# Designing a minibinder for an Acetobacteraceae DNA transposition protein

The target is a DNA transposition protein from Acetobacteraceae, or possibly one domain of it.

Target sequence: MTRTIKASGQASLFDWQPPEAVVEFDPFVIRANSFSGRLSRAISIALDTSSSSRAEIADRMGRHMGRTISVNVLNAYASVAREDHQISVPRFDALVAATGDRRLLEFVARDHGWAVIDRHYLPCVELAAMAEHRAALGRRERELRASVRRGMR

Starting binder: SKIKKELKKVQKEQFKIVAKGGDNEKELEKVQKKLMKVVKEARKSLQARIYVSINIKAGFEHAMEQAKKAGNPKLYRILERLEEEAMDELLGLN

Predicted complex (target, then binder):
């Protein structure tokens, strides 16, 4: 969300694309025979589309965790050939923080039937749900009022 | 998907007007009429209402930030009013 909202350089002012409520990796580009393979591809794309280098991302991950993360270890997480080097949950969290790439969280959530949104927009979801509830109450009220009128005639 | 396509089209039009700068209230009102049609259609389902609500908020935030960076408080206030109008309609408040 926030990455799609940010304005690019002046030359692309008219190329701005409206934000997407849910952002995800293209299933085709992360296709693999195993979960760990799809995860490695997703990590690779997140790193390749980042405005930061892999060295910068590894450094941020290390600062986030309070321990050194080498570029070689990060490269291993991004390699389909290195299935025995799966990323741990704490390091995955650090990667999300270092890249700001919400698609990484959506990758996990999607198959559970959940979606990841920017918490900044959570009130919009709650208000929309409240509006739907109010509309349903209104429909029920109109039905009851019609019933009362029929009973009077 | 139809609502998604129309909303993207409307928001691109709106941002193009905002990016030009100046006093473009009449052009913004024309785009606003198109936005209000999308909003009215989105009221028909919870999923559409949620999608449109998030994207309206995000799009107006982007446009208002552009107006602020350009030092255009009149444009900023016009956008603020238009956002409130669209959100009130989407939520069934007026």
């Amino acid at each position: 969300m926030t990455r799609t909202i940010k304005a690019s350089g002046q030359a692309s002012l008219f190329d701005w694309q409206p934000p997407e409520a849910v952002v995800e990796f293209d299933p085709f580009v992360i296709r693999a025979n195993s979960f760990s393979g799809r995860l490695s591809r997703a990590i690779s794309i997140a790193l390749d589309t980042s405005s930061s280098s892999r060295a910068e991302i590894a450094d941020r991950m290390g600062r986030h965790m309070g321990r050194t993360i080498s570029v070689n270890v990060l490269n291993a997480y991004a390699s389909v050939a290195r299935e025995d080097h799966q990323i741990s949950v704490p390091r995955f969290d650090a990667l999300v923080a270092a890249t700001g790439d919400r698609r990484l969280l959506e990758f996990v959530a999607r198959d559970h039937g959940w979606a990841v949104i920017d918490r900044h927009y959570l009130p919009c979801v709650e208000l929309a749900a409240m509006a739907e509830h109010r509309a349903a109450l209104g429909r029920r009220e109109r039905e009851l009022r019609a019933s009362v009128r029929r009973g009077m005639r | 998907s139809k609502i998604k396509k129309e909303l993207k089209k409307v928001q691109k039009e709106q941002f193009k007007i905002v990016a030009k700068g100046g006093d473009n209230e009449k052009e913004l009102e024309k785009v606003q009429k198109k936005l209000m049609k999308v909003v009215k259609e989105a009221r028909k389902s919870l999923q559409a209402r949620i999608y449109v609500s998030i994207n309206i908020k995000a799009g107006f935030e982007h446009a208002m930030e552009q107006a602020k960076k350009a030092g255009n408080p009149k444009l900023y206030r016009i956008l603020e009013r238009l956002e409130e109008e669209a959100m009130d309609e989407l939520l069934g408040l007026n």

Every structure and outcome here is a computed prediction, and none is a laboratory measurement.

## The target's helical face

Q: The claim for step 1 is that phenylalanine in place of the binder's Leu91 makes a better binder than the starting design. Agree or disagree?

A: Agree; it is predicted to bind better and becomes the current lead. From helix 4, leucine packs against target Leu127 and Ala131, whereas phenylalanine meets Leu127 and Ala128. The backbone hydrogen bond to target Arg134 survives, and binder Ser53 and Ile54 gain contact with target Cys124. A side chain with more reach probably fills this nonpolar patch better.

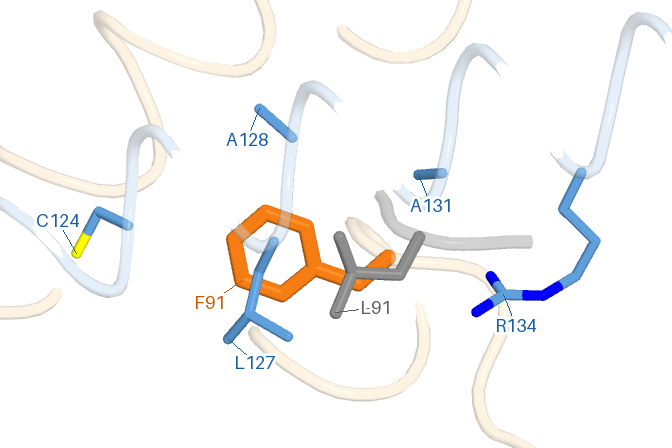
Phenylalanine (new, orange) in place of binder Leu91 (old, gray), with target Cys124, Leu127, Ala128, Ala131 and Arg134 in blue. Each close-up shows one of several predicted models, with close polar atoms joined by dashes; some don't hold up in repeat predictions, and the text doesn't count them.

Q: Step 2 puts serine in place of Glu61, on the binder's helix 3. Is binding tighter, looser or the same?

A: Looser, by prediction, so the mutation is dropped. Glutamate rests against target His120 and hydrogen-bonds to it. Serine makes no lasting contact, presumably because it is too short, and new contacts elsewhere do not compensate.

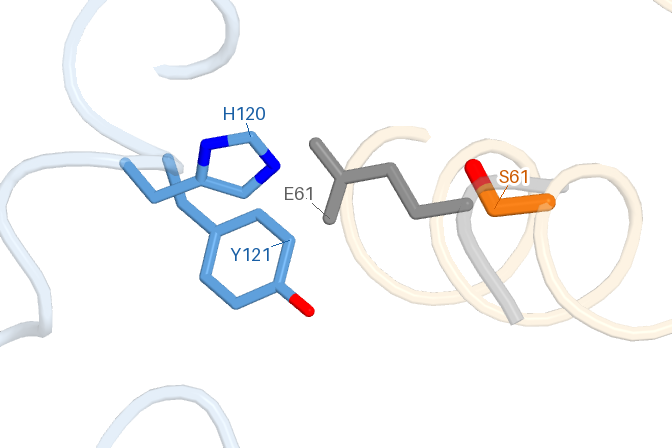
Serine in place of binder Glu61, with target His120 and Tyr121.

## The target's stretch from Leu13 to Ala21

Q: Step 3 gives the binder tryptophan in place of Phe15, leucine in place of Ala19 and methionine in place of Asn55. In which direction does binding move?

A: Nowhere; predicted binding stays about level, and the current lead stands. Trp15 keeps phenylalanine's contact with target Trp16 and hydrogen-bonds to the backbone of target Leu13. Leu19 reaches Leu13 more fully than alanine, while Met55, like asparagine, only grazes the target. Binder His62 and Gln66 lose Leu13, so gains and losses may cancel.

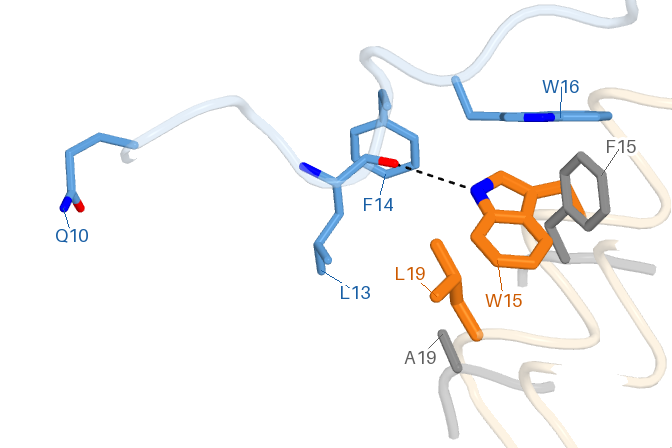
Tryptophan and leucine in place of binder Phe15 and Ala19, with target Leu13, Phe14 and Trp16.

Q: In step 4, the binder has lysine in place of Arg49, alanine in place of Gly59 and tyrosine in place of His62. Does it recognize the target better?

A: Yes, predicted recognition improves, and all three mutations enter the current lead. Lys49 keeps arginine's packing on target Ala128 and Ala131 and restores a salt bridge to Glu132 seen in the starting design. Ala59 meets target Trp16, which glycine hardly reaches, and alanine generally favors a helix. Tyr62, like histidine, lies against target Leu13 and Trp16. Any of the three could contribute.

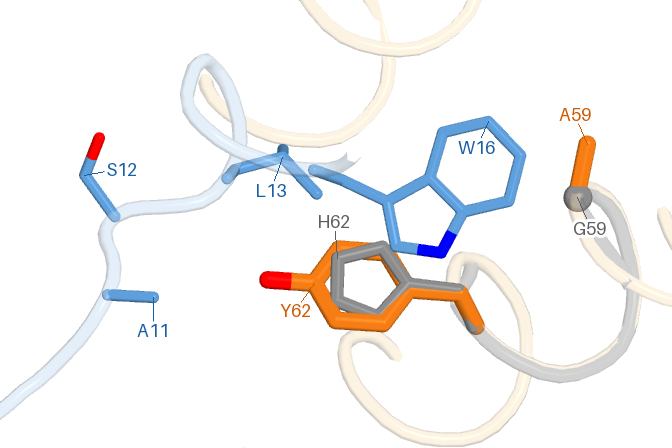
Tyrosine and alanine in place of binder His62 and Gly59, with target Ser12, Leu13 and Trp16.

Q: Is the binder improved in step 5 by methionine in place of Phe15, glutamate in place of Tyr51 and methionine in place of Asn55?

A: It appears so; modelled binding strengthens, and this becomes the current lead. Met15 holds target Trp16 but gives up Leu13. Glu51 touches target Ala21, where tyrosine has no stable contact, and Met55 now lies against target Pro19 and Glu20. Binder Lys8 also pairs with Glu20. Fuller coverage of this loop may explain the gain, though Met55 brings no net benefit with its step 3 companions.

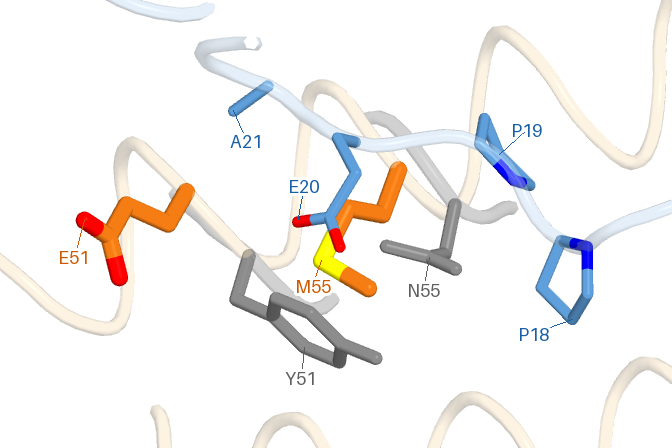
Methionine and glutamate in place of binder Asn55 and Tyr51, with target Pro18, Pro19, Glu20 and Ala21.

Q: Step 6 claims a better binder from leucine in place of Gln11, glutamate in place of Gln14 and alanine in place of Pro73. Agree or disagree?

A: Disagree; predicted binding is about equal, and none is kept. Leu11 retains target Trp16 and adds Pro18, but binder Met55 and Ala59 lose target Pro19, perhaps offsetting that. Binder positions 14 and 73 make no lasting contact before or after.

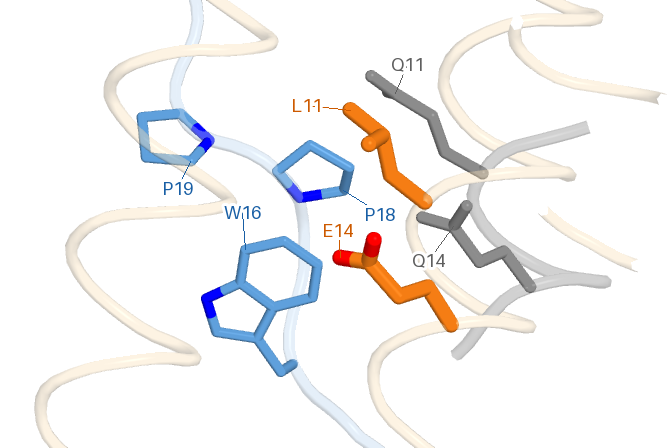
Leucine and glutamate in place of binder Gln11 and Gln14, with target Trp16, Pro18 and Pro19.

Q: What is the verdict on step 7, with tyrosine in place of binder Lys8, valine in place of Lys49 and methionine in place of Leu93: tighter, looser or the same?

A: Looser, as computed, so the current lead stays. Tyr8 keeps target Pro18 and hydrogen-bonds to Gln17, but cannot replace lysine's salt bridge to Glu20. Val49 keeps target Ala128 while losing Ala131 and the salt bridge to Glu132. Either residue at binder position 93 merely brushes target Arg134. The lost charge pairs are a plausible cause.

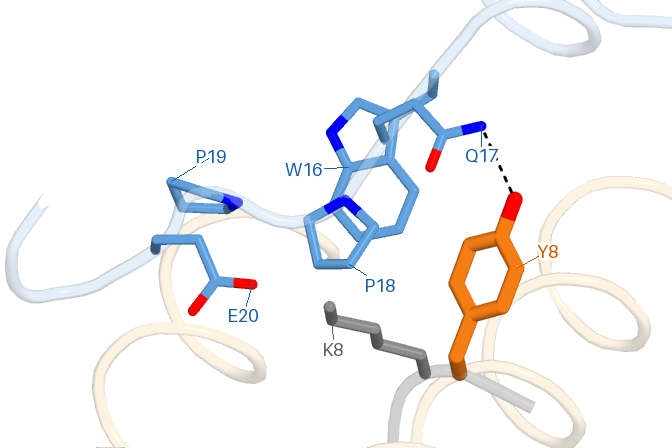
Tyrosine in place of binder Lys8, with target Gln17, Pro18 and Glu20.

## The binder's helix 3 and its neighbors

Q: Which way does step 8 push binding, with alanine in place of binder Gln11, aspartate in place of Met55 and tyrosine in place of Phe91?

A: Sharply downward in the prediction, and all three are discarded. Ala11 trades target Trp16 for Pro18. Asp55 loses target Pro19 and Glu20, whose like charge may repel it, and binder Ala59 loses Trp16 and Pro19. Tyr91 keeps phenylalanine's contacts and adds a hydrogen bond to the backbone of target Cys124. The visible damage lies mostly along the loop, but Tyr91 cannot be cleared.

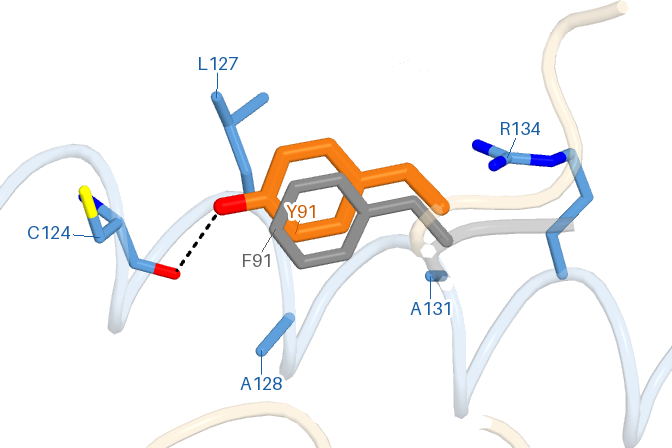
Tyrosine in place of binder Phe91, with target Cys124, Leu127, Ala128, Ala131 and Arg134.

Q: Does recognition improve in step 9, with lysine in place of binder Met15, glutamine in place of Ser53 and methionine in place of Gln66?

A: No, predicted recognition is far worse, and the current lead remains. The original residues touch target Trp16, Cys124 and Leu13, respectively. The variant cannot be placed reliably on the target, so there are no new contacts to interpret. A charge beside Trp16 or crowding at Cys124 are only guesses.

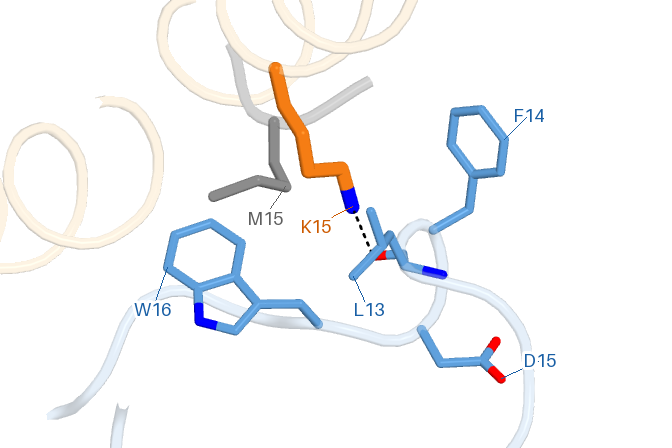
Lysine in place of binder Met15, with target Leu13, Phe14, Asp15 and Trp16.

Q: Does arginine in place of Met64 improve the binder in step 10?

A: It appears not; predicted binding hardly changes, and methionine stays. Neither side chain engages the target steadily, which probably explains why the added charge matters so little.

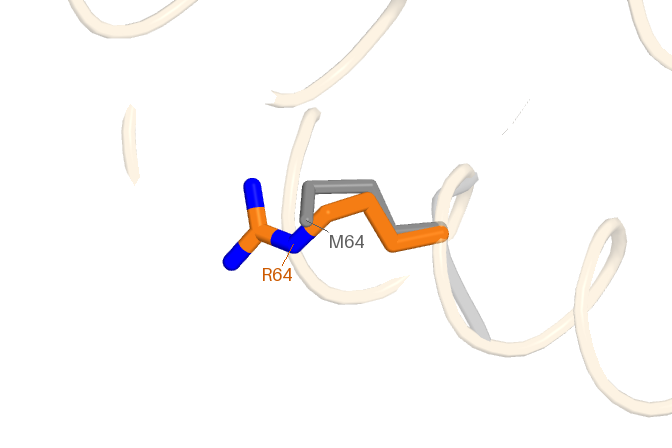
Arginine in place of binder Met64, with no target residue near enough to draw.

Q: The claim for step 11 is that lysine in place of binder Met15, glycine in place of Lys57 and valine in place of Ala58 beat the current lead. Agree or disagree?

A: Disagree; predicted binding is much weaker, and the set is dropped. Lys15 still touches target Trp16 and adds Leu13, but binder Gln11 and Ala59 lose Trp16. Gly57 all but abandons lysine's packing on target Tyr121 and Cys124, while Val58 keeps alanine's partners, target Pro19 and Tyr121. Glycine and valine may also weaken the helix. Lys15 appears in step 9 too, but never alone.

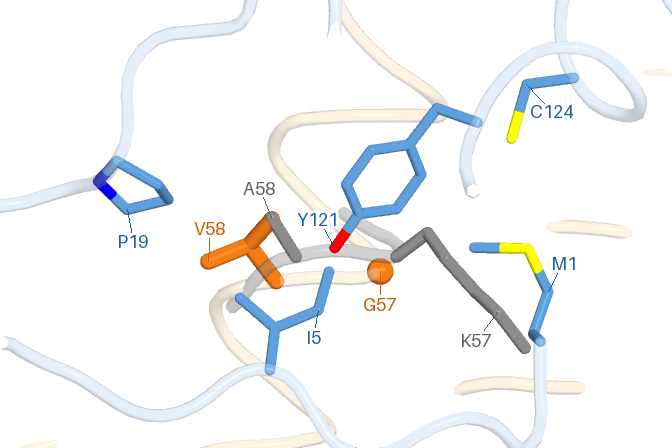
Valine and glycine in place of binder Ala58 and Lys57, with target Pro19, Tyr121 and Cys124.

Q: Step 12 puts leucine in place of binder Glu51, glycine in place of Glu61 and asparagine in place of Tyr62. Tighter, looser or the same?

A: Looser, by prediction, so none carries forward. Leu51 slips back from target Ala21, and Gly61 loses His120. Asn62 scarcely reaches target Trp16 and lacks the hydrogen bond tyrosine makes to the Ser12 backbone in the current lead. Losing His120 echoes step 2, though all three mutations may contribute.

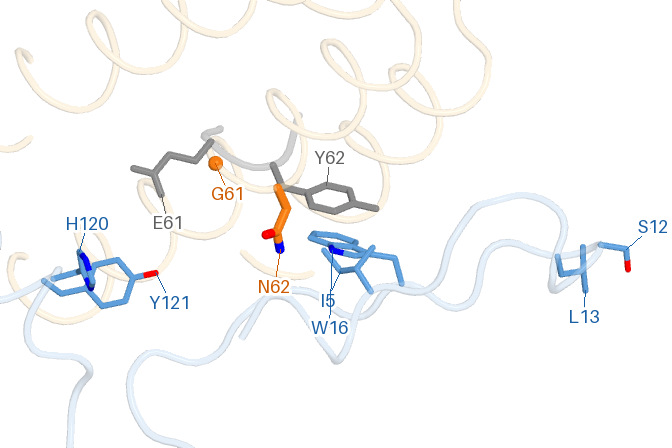
Asparagine and glycine in place of binder Tyr62 and Glu61, with target Ser12, Trp16, His120 and Tyr121.

Q: In step 13, where does glycine in place of binder Gln66 take binding?

A: Nowhere; computed binding is about unchanged, and glutamine stays. Its contact with target Leu13 disappears, as does that of binder Met55 with target Glu20, suggesting that neither bears much load.

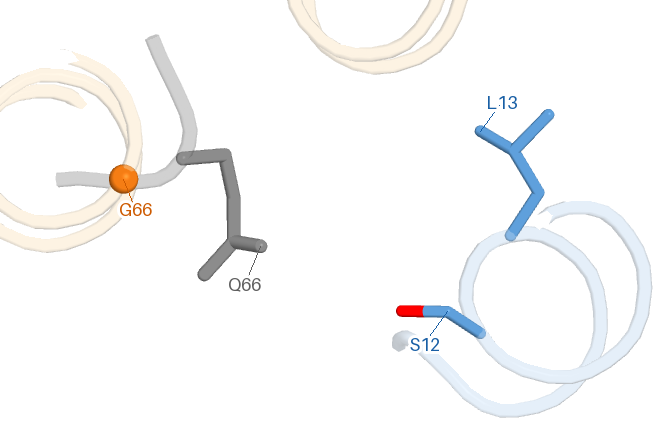
Glycine in place of binder Gln66, with target Ser12 and Leu13.

Q: Does step 14 improve recognition, with leucine in place of binder Ile54, valine in place of Met55 and asparagine in place of Tyr62?

A: No, modelled recognition falls steeply, and the current lead holds. Leu54 keeps target Ala21 and Tyr121 but misses Ile117. Val55 only skims the loop that methionine lies against. Asn62 leaves target Ser12 and Trp16 for Ile5. Several neighboring contacts thin out together, which probably explains the drop.

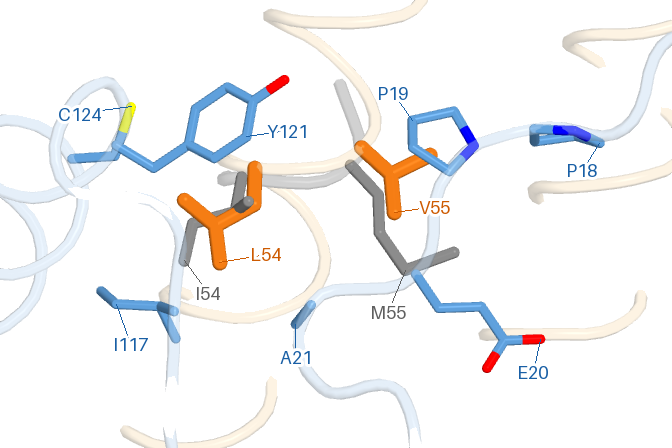
Leucine and valine in place of binder Ile54 and Met55, with target Pro19, Ala21, Ile117 and Tyr121.

Q: Is the binder improved in step 15 by tryptophan in place of both Ala58 and Ala59, and tyrosine in place of Glu61?

A: It appears not; predicted binding is far weaker, and none is kept. The tryptophans retain the alanines' contacts among target Trp16, Pro19 and Tyr121, and Trp58 adds Thr4. Tyr61 loses target His120, and binder Glu51 loses target Ala21. The large rings may crowd the interface, but their effect cannot be separated from the loss of Glu61.

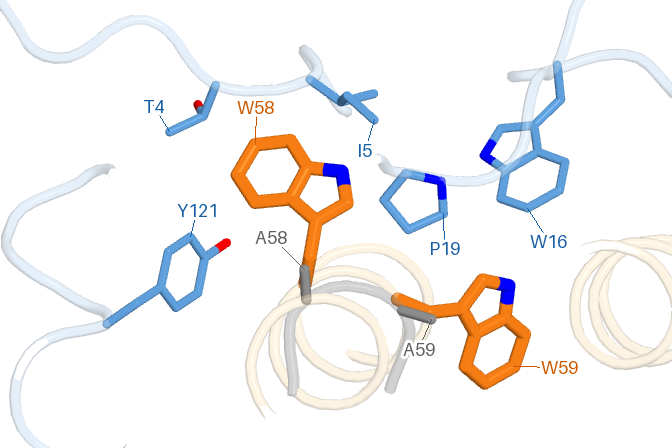
Tryptophans in place of binder Ala58 and Ala59, with target Thr4, Trp16, Pro19 and Tyr121.

## The patch around target Leu127

Q: Step 16 claims that methionine in place of binder Phe91 betters the current lead. Agree or disagree?

A: Disagree; the two are predicted to be about equal, and phenylalanine stays. Both cover target Leu127, Ala128 and Ala131 and keep the backbone hydrogen bond to Arg134. The patch seems to need nonpolar reach more than an aromatic ring.

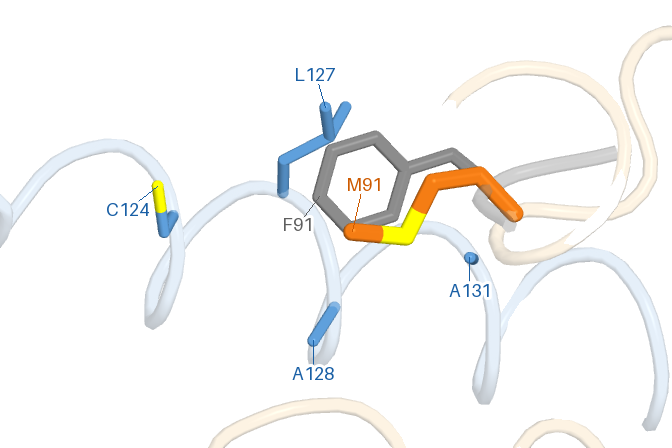
Methionine in place of binder Phe91, with target Cys124, Leu127, Ala128 and Ala131.

## What this target wants

The best design comes from step 5 and carries Met15, Lys49, Glu51, Met55, Ala59, Tyr62 and Phe91 from steps 1, 4 and 5. It has a confidently modelled interface and is predicted to bind far better than the starting design.

Final binder: SKIKKELKKVQKEQMKIVAKGGDNEKELEKVQKKLMKVVKEARKSLQAKIEVSIMIKAAFEYAMEQAKKAGNPKLYRILERLEEEAMDELFGLN

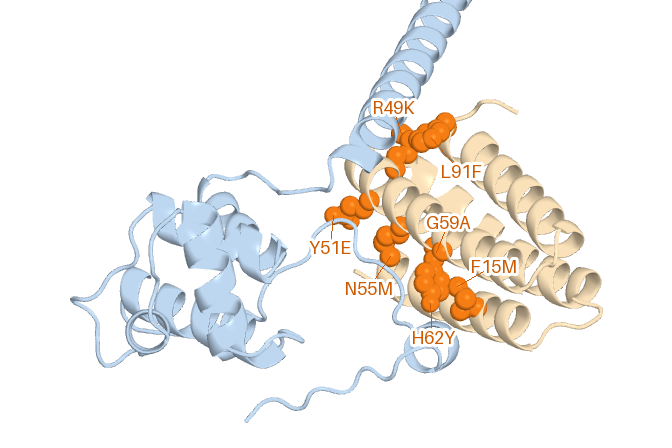
The final complex, with the target pale blue, the binder pale orange and side chains that differ from the start as orange spheres.

The predictions most clearly favor phenylalanine or methionine at binder position 91, against target Leu127 and Ala128, and glutamate at 61, reaching target His120. Both preferences rest on single mutations.

From grouped mutations, they more tentatively favor binder Met15, Ala59 and Tyr62 around target Trp16, with Glu51 and Met55 along the adjoining loop. Binder Ile54, Lys57 and a small Ala58 suit target Tyr121, while lysines at 8 and 49 pair with target Glu20 and Glu132. Binder positions 64 and 66 appear tolerant.

The predictions disfavor giving up Glu61 and, less certainly, removing those salt bridges, placing lysine at binder position 15, shortening 55, 57 or 62, or putting bulky side chains at 58 and 59.